Side-chain substitutions in a minibinder against a response regulator

The target was a response regulator transcription factor, or possibly one domain of it.

Target sequence: MEHQQYKCMIIDDEPASHYVLQSYIEKNANLQLVKQCYNALEAMDYIRLHPVDLIFLDIDMPQMSGIEFLESIPQAPKTILTTAHSQYALKSYDYGVLDYLLKPISFPRFIKAIERFLSLYLPQEVELPPLGIQLKVGKETIEIQQDTINYIQSYGNYVKVFTCEKVHIVTTTTQEIVSLLAAQHFLRIHKSYVVNLTKITAYTEQDVSIQGVQIPIGITYKRELYNRLDKVE

Starting binder sequence: SAEELFEKVNDARFKLMMIAKAAGVDLDELAEKIKEAIKGLVENGIENEEAFEKAMKKLEEIERELEEKLREKLAQ

Predicted structure:
């Protein structure tokens, strides 16, 4: 938030690291540096008594590493680890670490880490990719969103994929295309038909209706279909 | 470079965290899945191409699982 200042700490045994991070923190209106600690014990004493929102924690401290420090504190603040050695950062992976920064830390990279921290306090806006499958139509590969598929009709060596907009002719087997589809939504109900269960508007003992089209139910497919339709509702 | 590969793992981890928060998934459970996914990479080093590819593939699998959970939550 524009008016929120988050209390942060630097925990690093090297004075040079403190100077760099302090300079960067002073340039950010959302951060308030409340403590600088040069070893893990000093930091544990401070955190026990004072609320801290964010820590910048060096992995490579003598006697107690940054990872060991985090493991010793049951409710550690949000943590950005810093390190000079990428291989050590991976080996010392820990829960709750927001970001890992490789020294020397550039200002743009510092800003990226702070933006990640601040995003924890904003509404979650996560864009979901469409549920798509890749199909060969002739020599081209196209992506079709599964939720646009009404049903699929088999013709031996090819299938017709019926969508709300058009029909795609795909050189594939029924078994292959079914393996690409979300099993919770698609079911084979006839030797020649696979349907999108979410698109069924009505059904009888002999057929289902999808967008005004009647699709027959094969005798051997009826039991599973009826079980699935009871659970969809 | 090692730094570039490390940043790719880091970016992937953060993306998973944000999806998990949106989906209401426990971040401690996510952390365990990530730890298991990158275990081979930790054992063999960031520059081991086979281990890196396997780790990134496992992280992508976790991403798809989280996206499915988020879609289910949004459908309610």
């Amino acid at each position: 938030m524009e008016h929120q200042q988050y209390k942060c700490m630097i925990i690093d045994d090297e004075p040079a690291s403190h100077y760099v991070l302090q300079s960067y923190i002073e340039k950010n209106a959302n951060l308030q540096l409340v403590k600088q600690c040069y070893n893990a014990l000093e930091a544990m004493d401070y955190i026990r008594l004072h609320p801290v929102d964010l820590i910048f924690l060096d992995i490579d401290m003598p006697q107690m590493s940054g990872i060991e420090f985090l493991e010793s504190i049951p409710q550690a603040p949000k943590t950005i680890l810093t390190t000079a050695h990428s291989q050590y950062a991976l080996k010392s992976y820990d829960y709750g670490v927001l970001d890992y920064l490789l020294k020397p830390i550039s200002f743009p990279r510092f800003i990226k880490a702070i933006e990640r921290f601040l995003s924890l306090y904003l509404p979650q806006e996560v864009e979901l990719p469409p549920l798509g499958i890749q199909l060969k139509v002739g020599k081209e590969t196209i992506e079709i969103q599964q939720d646009t598929i009404n049903y699929i009709q088999s013709y031996g060596n090819y299938v017709k994929v019926f969508t709300c907009e058009k029909v795609h002719i795909v050189t594939t087997t029924t078994q292959e295309i079914v393996s690409l589809l979300a099993a919770q939504h698609f079911l084979r109900i006839h030797k020649s038909y696979v349907v999108n269960l979410t698109k069924i508007t009505a059904y009888t003992e002999q057929d289902v209706s999808i967008q005004g089209v009647q699709i027959p139910i094969g005798i051997t497919y009826k039991r599973e279909l009826y079980n699935r339709l009871d659970k969809v509702e | 470079s090692a730094e570039e590969l490390f940043e790719k793992v880091n970016d992937a981890r953060f993306k998973l965290m944000m999806i998990a928060k949106a989906a209401g998934v426990d971040l401690d459970e996510l952390a365990e899945k990530i730890k298991e996914a990158i275990k081979g990479l930790v054992e063999n080093g960031i520059e081991n191409e086979e281990a890196f590819e396997k780790a990134m593939k496992k992280l992508e699998e976790i991403e798809r699982e989280l996206e499915e959970k988020l879609r289910e939550k949004l459908a309610q």

All structures and binding changes described here are computational predictions, not experimental observations.

The first step made two binder substitutions: Lys35→Arg in helix 2, with no stable target contact, and Glu67→Val in helix 3, where glutamate rested on target Leu128 and Pro129. Predicted affinity was essentially unchanged, and the parent sequence stayed. Arg35 found no steady partner, while the shorter Val67 kept only Pro129.

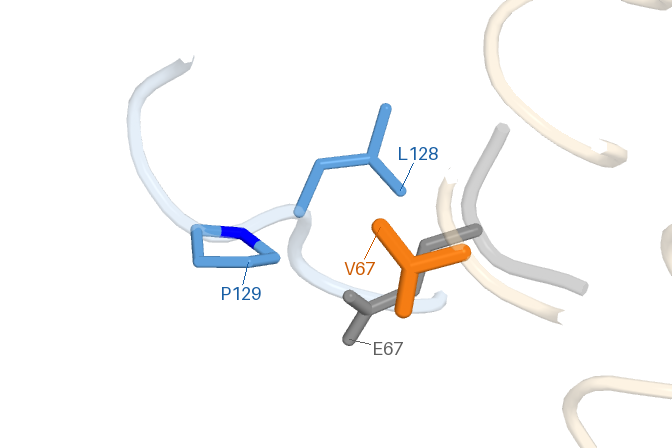
Glu67→Val near Leu128 and Pro129, with the old side chain gray, the new one orange and target residues blue. The close-ups each come from a single predicted structure, whose polar contacts are dashed; some don't hold up in repeat predictions, and the text doesn't count them.

Next came Phe6→Tyr in helix 1 and Lys35→Tyr. Phe6 had packed against target Ser86, Ala89, Tyr100 and Leu102. The pair was predicted to stabilize the complex greatly and became the parent sequence. Tyr6 lay against target Ser86, Gln87 and Leu90, and Tyr35 reached Lys91 and Asp94. Both rings thus covered the same target helix, a plausible source of their joint gain.

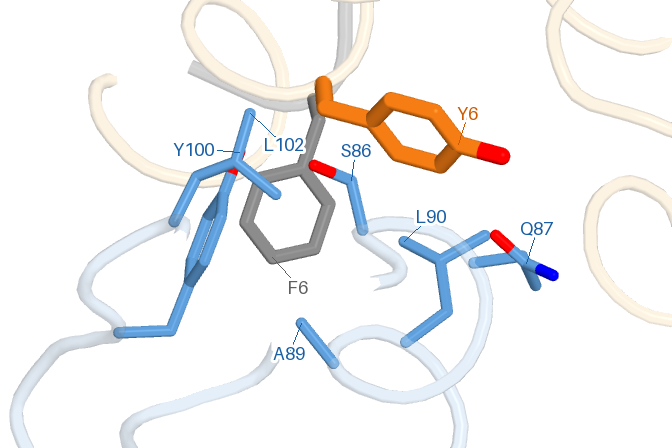
Phe6→Tyr with target Ser86, Gln87, Leu90 and Tyr100.

Glu3→Tyr, in helix 1 beside target Leu102, was combined with Glu67→Tyr, beside target Leu128 and Pro129. The variant came out far behind in the prediction. Tyr3 still touched Leu102, and Tyr67 kept only Pro129. Neither ring gained a partner, though the contacts hardly explain so large a loss.

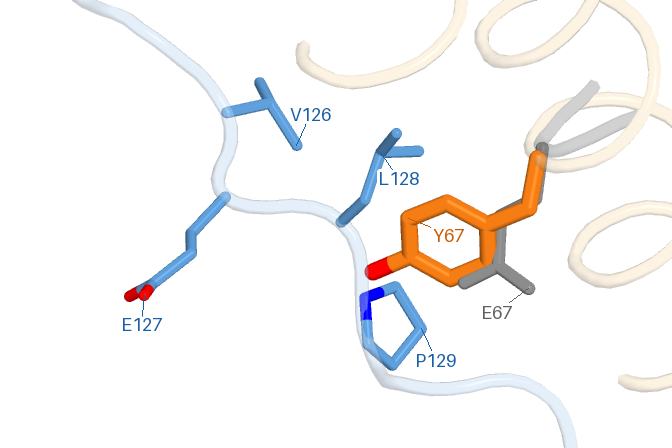
Glu67→Tyr beside target Leu128 and Pro129.

Asn10→Ile replaced a helix 1 residue hydrogen-bonded to target Tyr93 and Asp99, while Ile38→Ala shortened a helix 2 residue lying on target Leu90 and Tyr93. Predicted affinity was much lower. Ile10 touched Tyr100 but its side chain could not hydrogen-bond, and Ala38 lost steady contact. Either the polar or the hydrophobic loss could have been responsible.

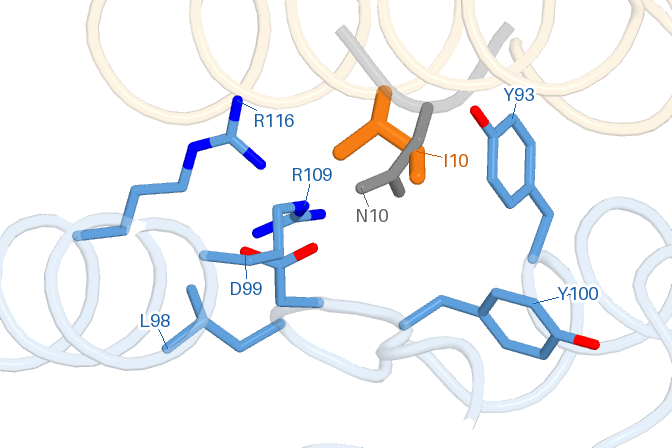
Asn10→Ile with target Tyr93, Asp99 and Tyr100.

The following step made Tyr6→Leu and Tyr35→Lys, exchanging the rings on target Ser86, Gln87 and Leu90 and on Lys91 and Asp94. This was predicted to destabilize the complex strongly. Leu6 lost Gln87, although it gained Ala89 and a backbone hydrogen bond to Tyr100; Lys35 touched only Asp94. Aliphatic chains apparently covered this helix less well than the tyrosine pair.

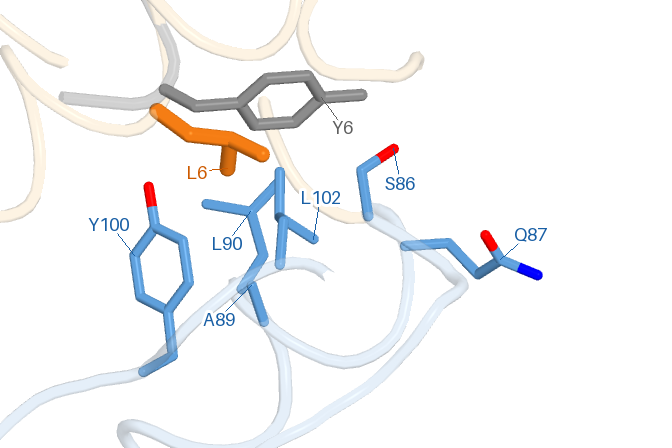
Tyr6→Leu with target Ser86, Gln87, Ala89 and Leu90.

Phe14→Gln altered a helix 1 contact with target Leu98 and Arg116. Its companion, Arg71→Leu in helix 3, replaced a residue that lay along target Leu128 and Leu131 and hydrogen-bonded to the Pro129 backbone. The prediction put this variant far behind. Gln14 kept Arg116 and traded packing on Leu98 for a backbone hydrogen bond, while Leu71 disengaged. Lost nonpolar coverage at either site was a likely cost.

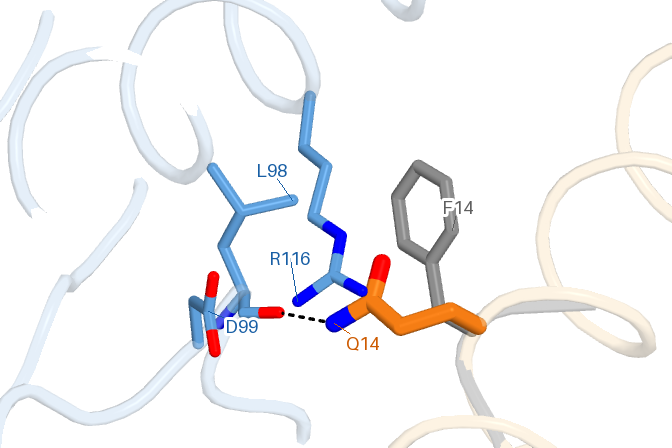
Phe14→Gln near target Leu98 and Arg116, with the old binder laid onto the new pose.

Tyr6→Lys, at the contact with target Ser86, Gln87 and Leu90, accompanied Ala22→Asp, in helix 1 against target Gln124 and Val126. A large destabilization was predicted. Lys6 hydrogen-bonded to Ser86 but left its other partners, and Asp22 made no lasting contact. Charges, which are costly to strip of water, probably suited these packing sites poorly.

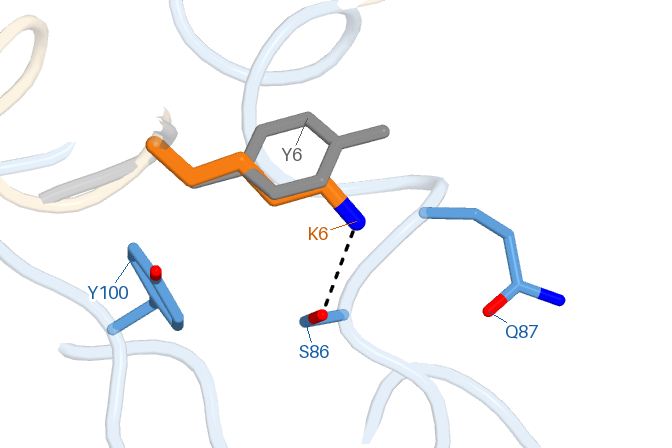
Tyr6→Lys near target Ser86 and Gln87, with the old binder laid onto the new pose.

Glu32→Lys changed a helix 2 residue that only grazed target Asp94, and Glu67→Phe revisited the contact with target Leu128 and Pro129. Predicted affinity was higher, and both substitutions entered the parent sequence. Lys32 formed a salt bridge with Asp94 and a hydrogen bond to its backbone; Phe67 spread over Val126, Leu128 and Pro129. Charge complementarity and wider hydrophobic contact may both have helped. Tyrosine at 67 had fared differently, but with a different companion substitution.

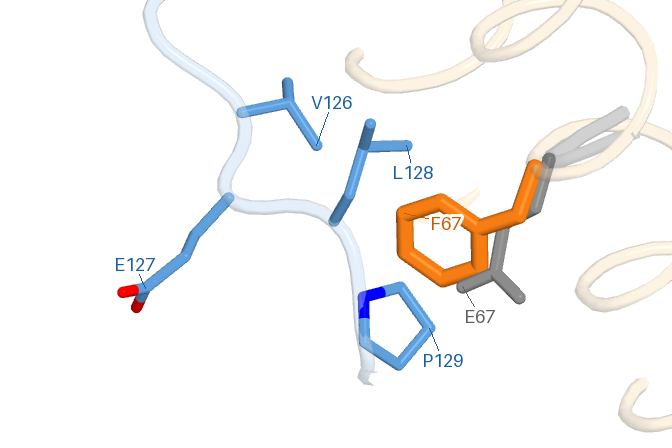
Glu67→Phe with target Val126, Leu128 and Pro129.

Glu3→Phe, at a now marginal contact with target Leu102, was paired with Asn10→Asp, at the hydrogen bonds to target Tyr93 and Asp99. The pair fell far behind in the prediction. Phe3 settled on Leu102. Asp10 kept Tyr93 and gained salt bridges to target Arg109 and Arg116, but placed a negative charge beside Asp99. Like isoleucine, it lacked the amide that could donate a hydrogen bond there, which may have mattered.

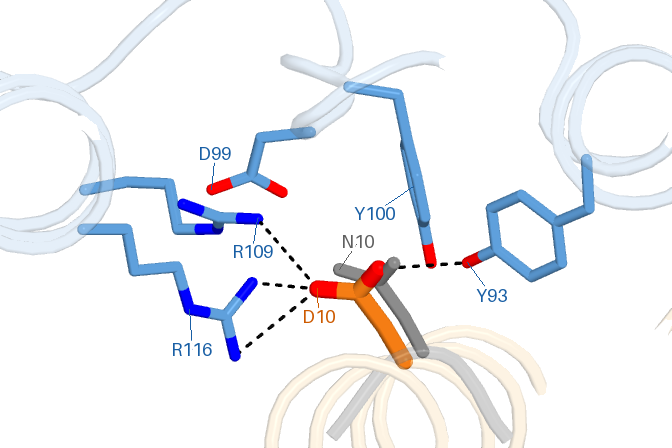
Asn10→Asp among target Tyr93, Asp99, Arg109 and Arg116.

Glu7→Lys reversed a helix 1 charge paired with target Arg109, and Tyr35→Met replaced the ring on target Lys91 and Asp94. Predicted affinity was far lower. Met35 kept both partners and added Tyr93, but Lys7 sat near target Lys112, which lost its salt bridge to binder Asp11. Repulsion was a plausible cause, though methionine may have contributed.

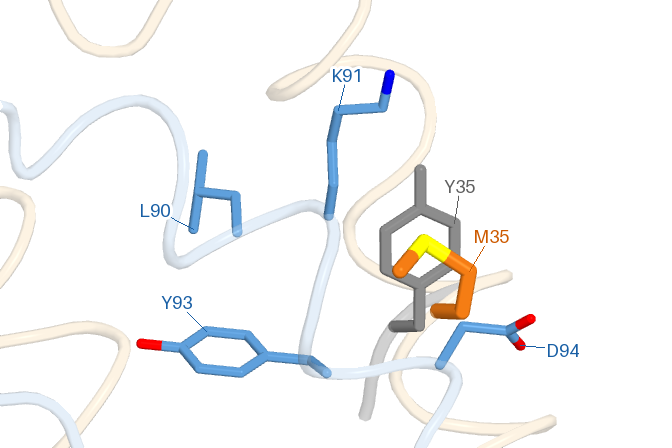
Tyr35→Met with target Lys91, Tyr93 and Asp94.

Another step joined Tyr35→Lys, over target Lys91 and Asp94, with Arg71→Val, along target Leu128, Pro129 and Leu131. The complex was predicted to be much less stable. The binder shifted; Lys35 formed a salt bridge with Asp94 but left Lys91, and Val71 lost steady contact. Like leucine, valine seemed to lack arginine's reach and hydrogen-bonding ability.

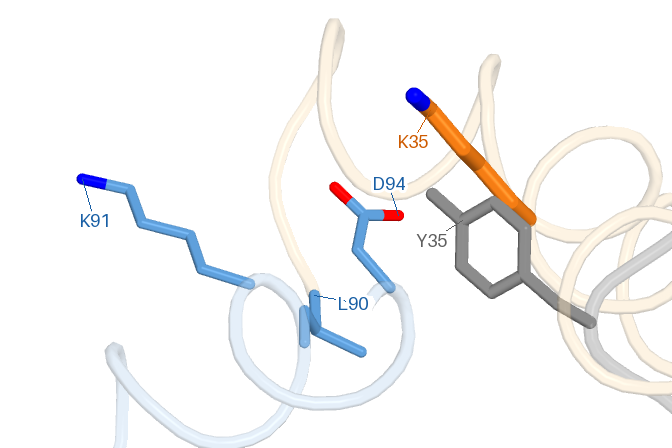
Tyr35→Lys with target Lys91 and Asp94.

Tyr6→Leu and Tyr35→Lys were then repeated in the newer parent sequence, where the rings still covered the target helix from Ser86 to Asp94. They came out far behind in the prediction. Gln87 and Lys91 again dropped out of these contacts, and binder Lys32 lost its polar bonds to Asp94, perhaps because Lys35 competed for it.

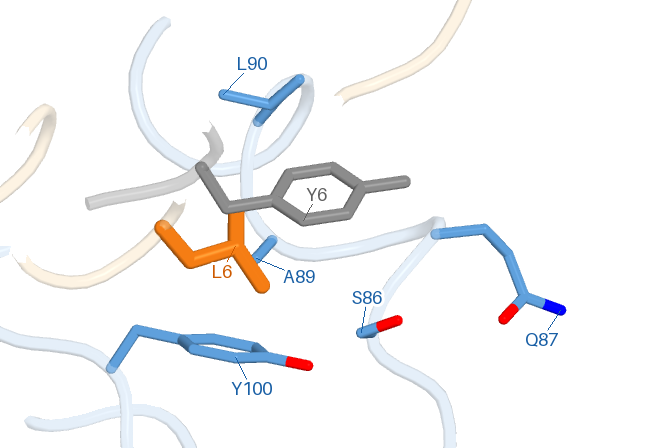
Tyr6→Leu with target Ser86, Gln87, Ala89 and Leu90.

Glu3→Lys and Glu7→Phe replaced the residue brushing target Leu102 and the one paired with target Arg109. Together they were predicted to destabilize the complex severely. Lys3 lay on Leu102 and Phe7 on target Tyr100, with the salt bridge gone. Making this end of the binder more positive near a basic target patch may have outweighed the packing.

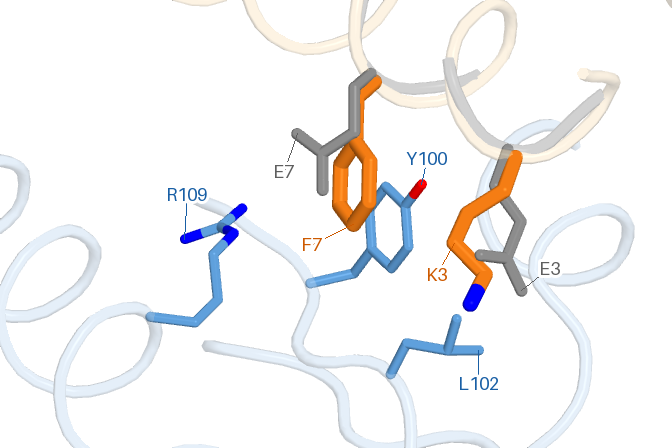
Glu7→Phe and Glu3→Lys near target Tyr100, Leu102 and Arg109, with the old binder laid onto the new pose.

Glu7→Gln also altered the partner of target Arg109, this time with Leu27→Glu at a helix 2 position lacking stable target contact. The variant came out ahead in the prediction and became the parent sequence. Gln7 packed against and hydrogen-bonded to target Tyr100, while Glu27 formed a salt bridge with target Lys78. The Arg109 bridge was therefore dispensable here, presumably offset by one or both new interactions.

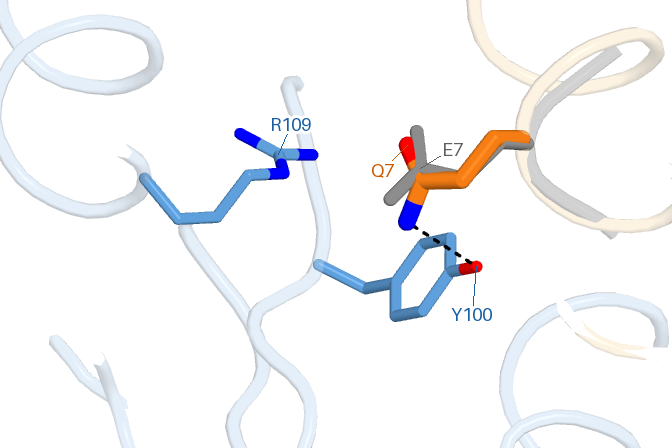
Glu7→Gln with target Tyr100 and Arg109.

Val9→Met and Arg13→Val both fell in helix 1. Val9 skimmed target Leu90 and Tyr93; Arg13 lay against target Tyr93 and Val97 and hydrogen-bonded to the Val97 and Leu98 backbone. Predicted affinity was lower. Met9 remained peripheral and Val13 kept only Tyr93, suggesting that the lost grip on the target loop was the cost.

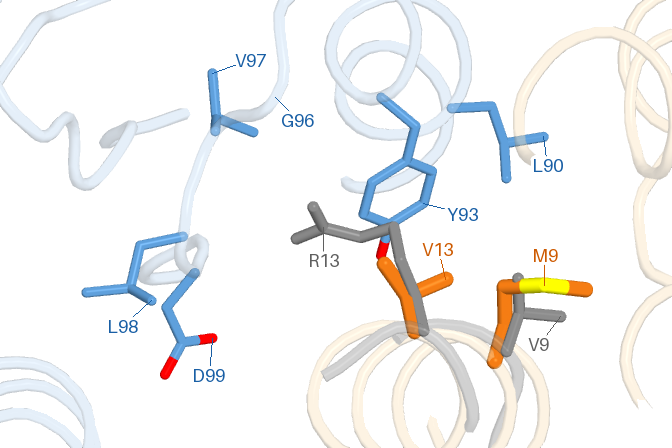
Arg13→Val and Val9→Met near target Leu90, Tyr93, Val97 and Leu98.

Arg13→Tyr, at that same loop, came with Glu72→Ile, a helix 3 position without steady target contact. This was predicted to destabilize the complex. Ile72 stayed out of contact. Tyr13 preserved the packing and the hydrogen bond to target Val97, but not the one to Leu98. Both replacements of Arg13 lost that bond, hinting at its value.

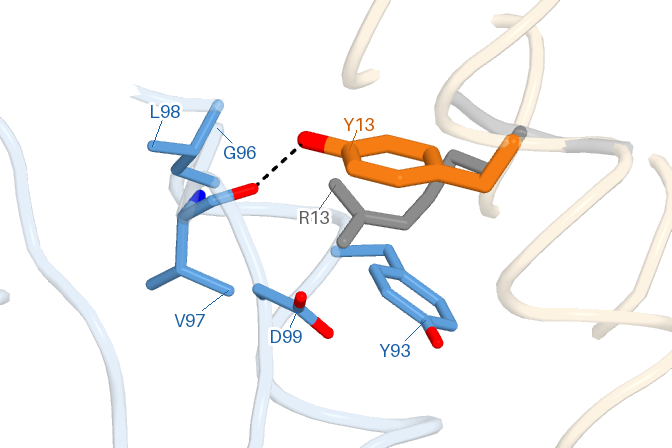
Arg13→Tyr with target Tyr93, Val97 and Leu98.

The best design carried Phe6→Tyr, Glu7→Gln, Leu27→Glu, Glu32→Lys, Lys35→Tyr and Glu67→Phe. Its modelled interface was confident, and its predicted affinity was far higher than at the start.

Final binder sequence: SAEELYQKVNDARFKLMMIAKAAGVDEDELAKKIYEAIKGLVENGIENEEAFEKAMKKLEEIERELFEKLREKLAQ

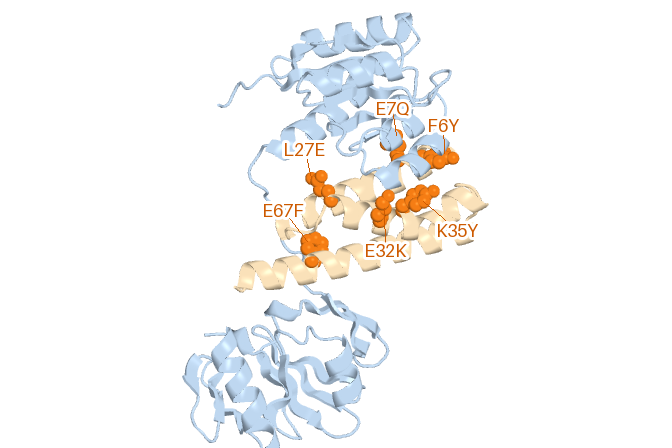
The whole final complex, with the target pale blue, the binder pale orange and side chains differing from the start as orange spheres.

Because substitutions came in pairs, individual preferences remain inferences. The predictions favor binder tyrosines at 6 and 35, with hydrophobic Ile38, along the target helix from Ser86 to Asp94. Centrally, they favor Asn10 hydrogen-bonding to target Tyr93 and Asp99, Arg13 holding the Val97 and Leu98 backbone, and Phe14 covering Leu98. Against the target loop from Gln124 to Leu131, they favor small Ala22, nonpolar Phe67 and long Arg71.

Around these positions, the favored design placed Gln7 on target Tyr100 and matched charges: binder Asp11 with Lys112 and Arg116, Glu27 with Lys78, and Lys32 with Asp94. The predictions argue against charges at binder positions 6 and 22, an acid at 10, lysine at 7 or 35, and shorter aliphatic residues at 13 or 71. No variant that replaced Glu3 with an aromatic residue or lysine was favored.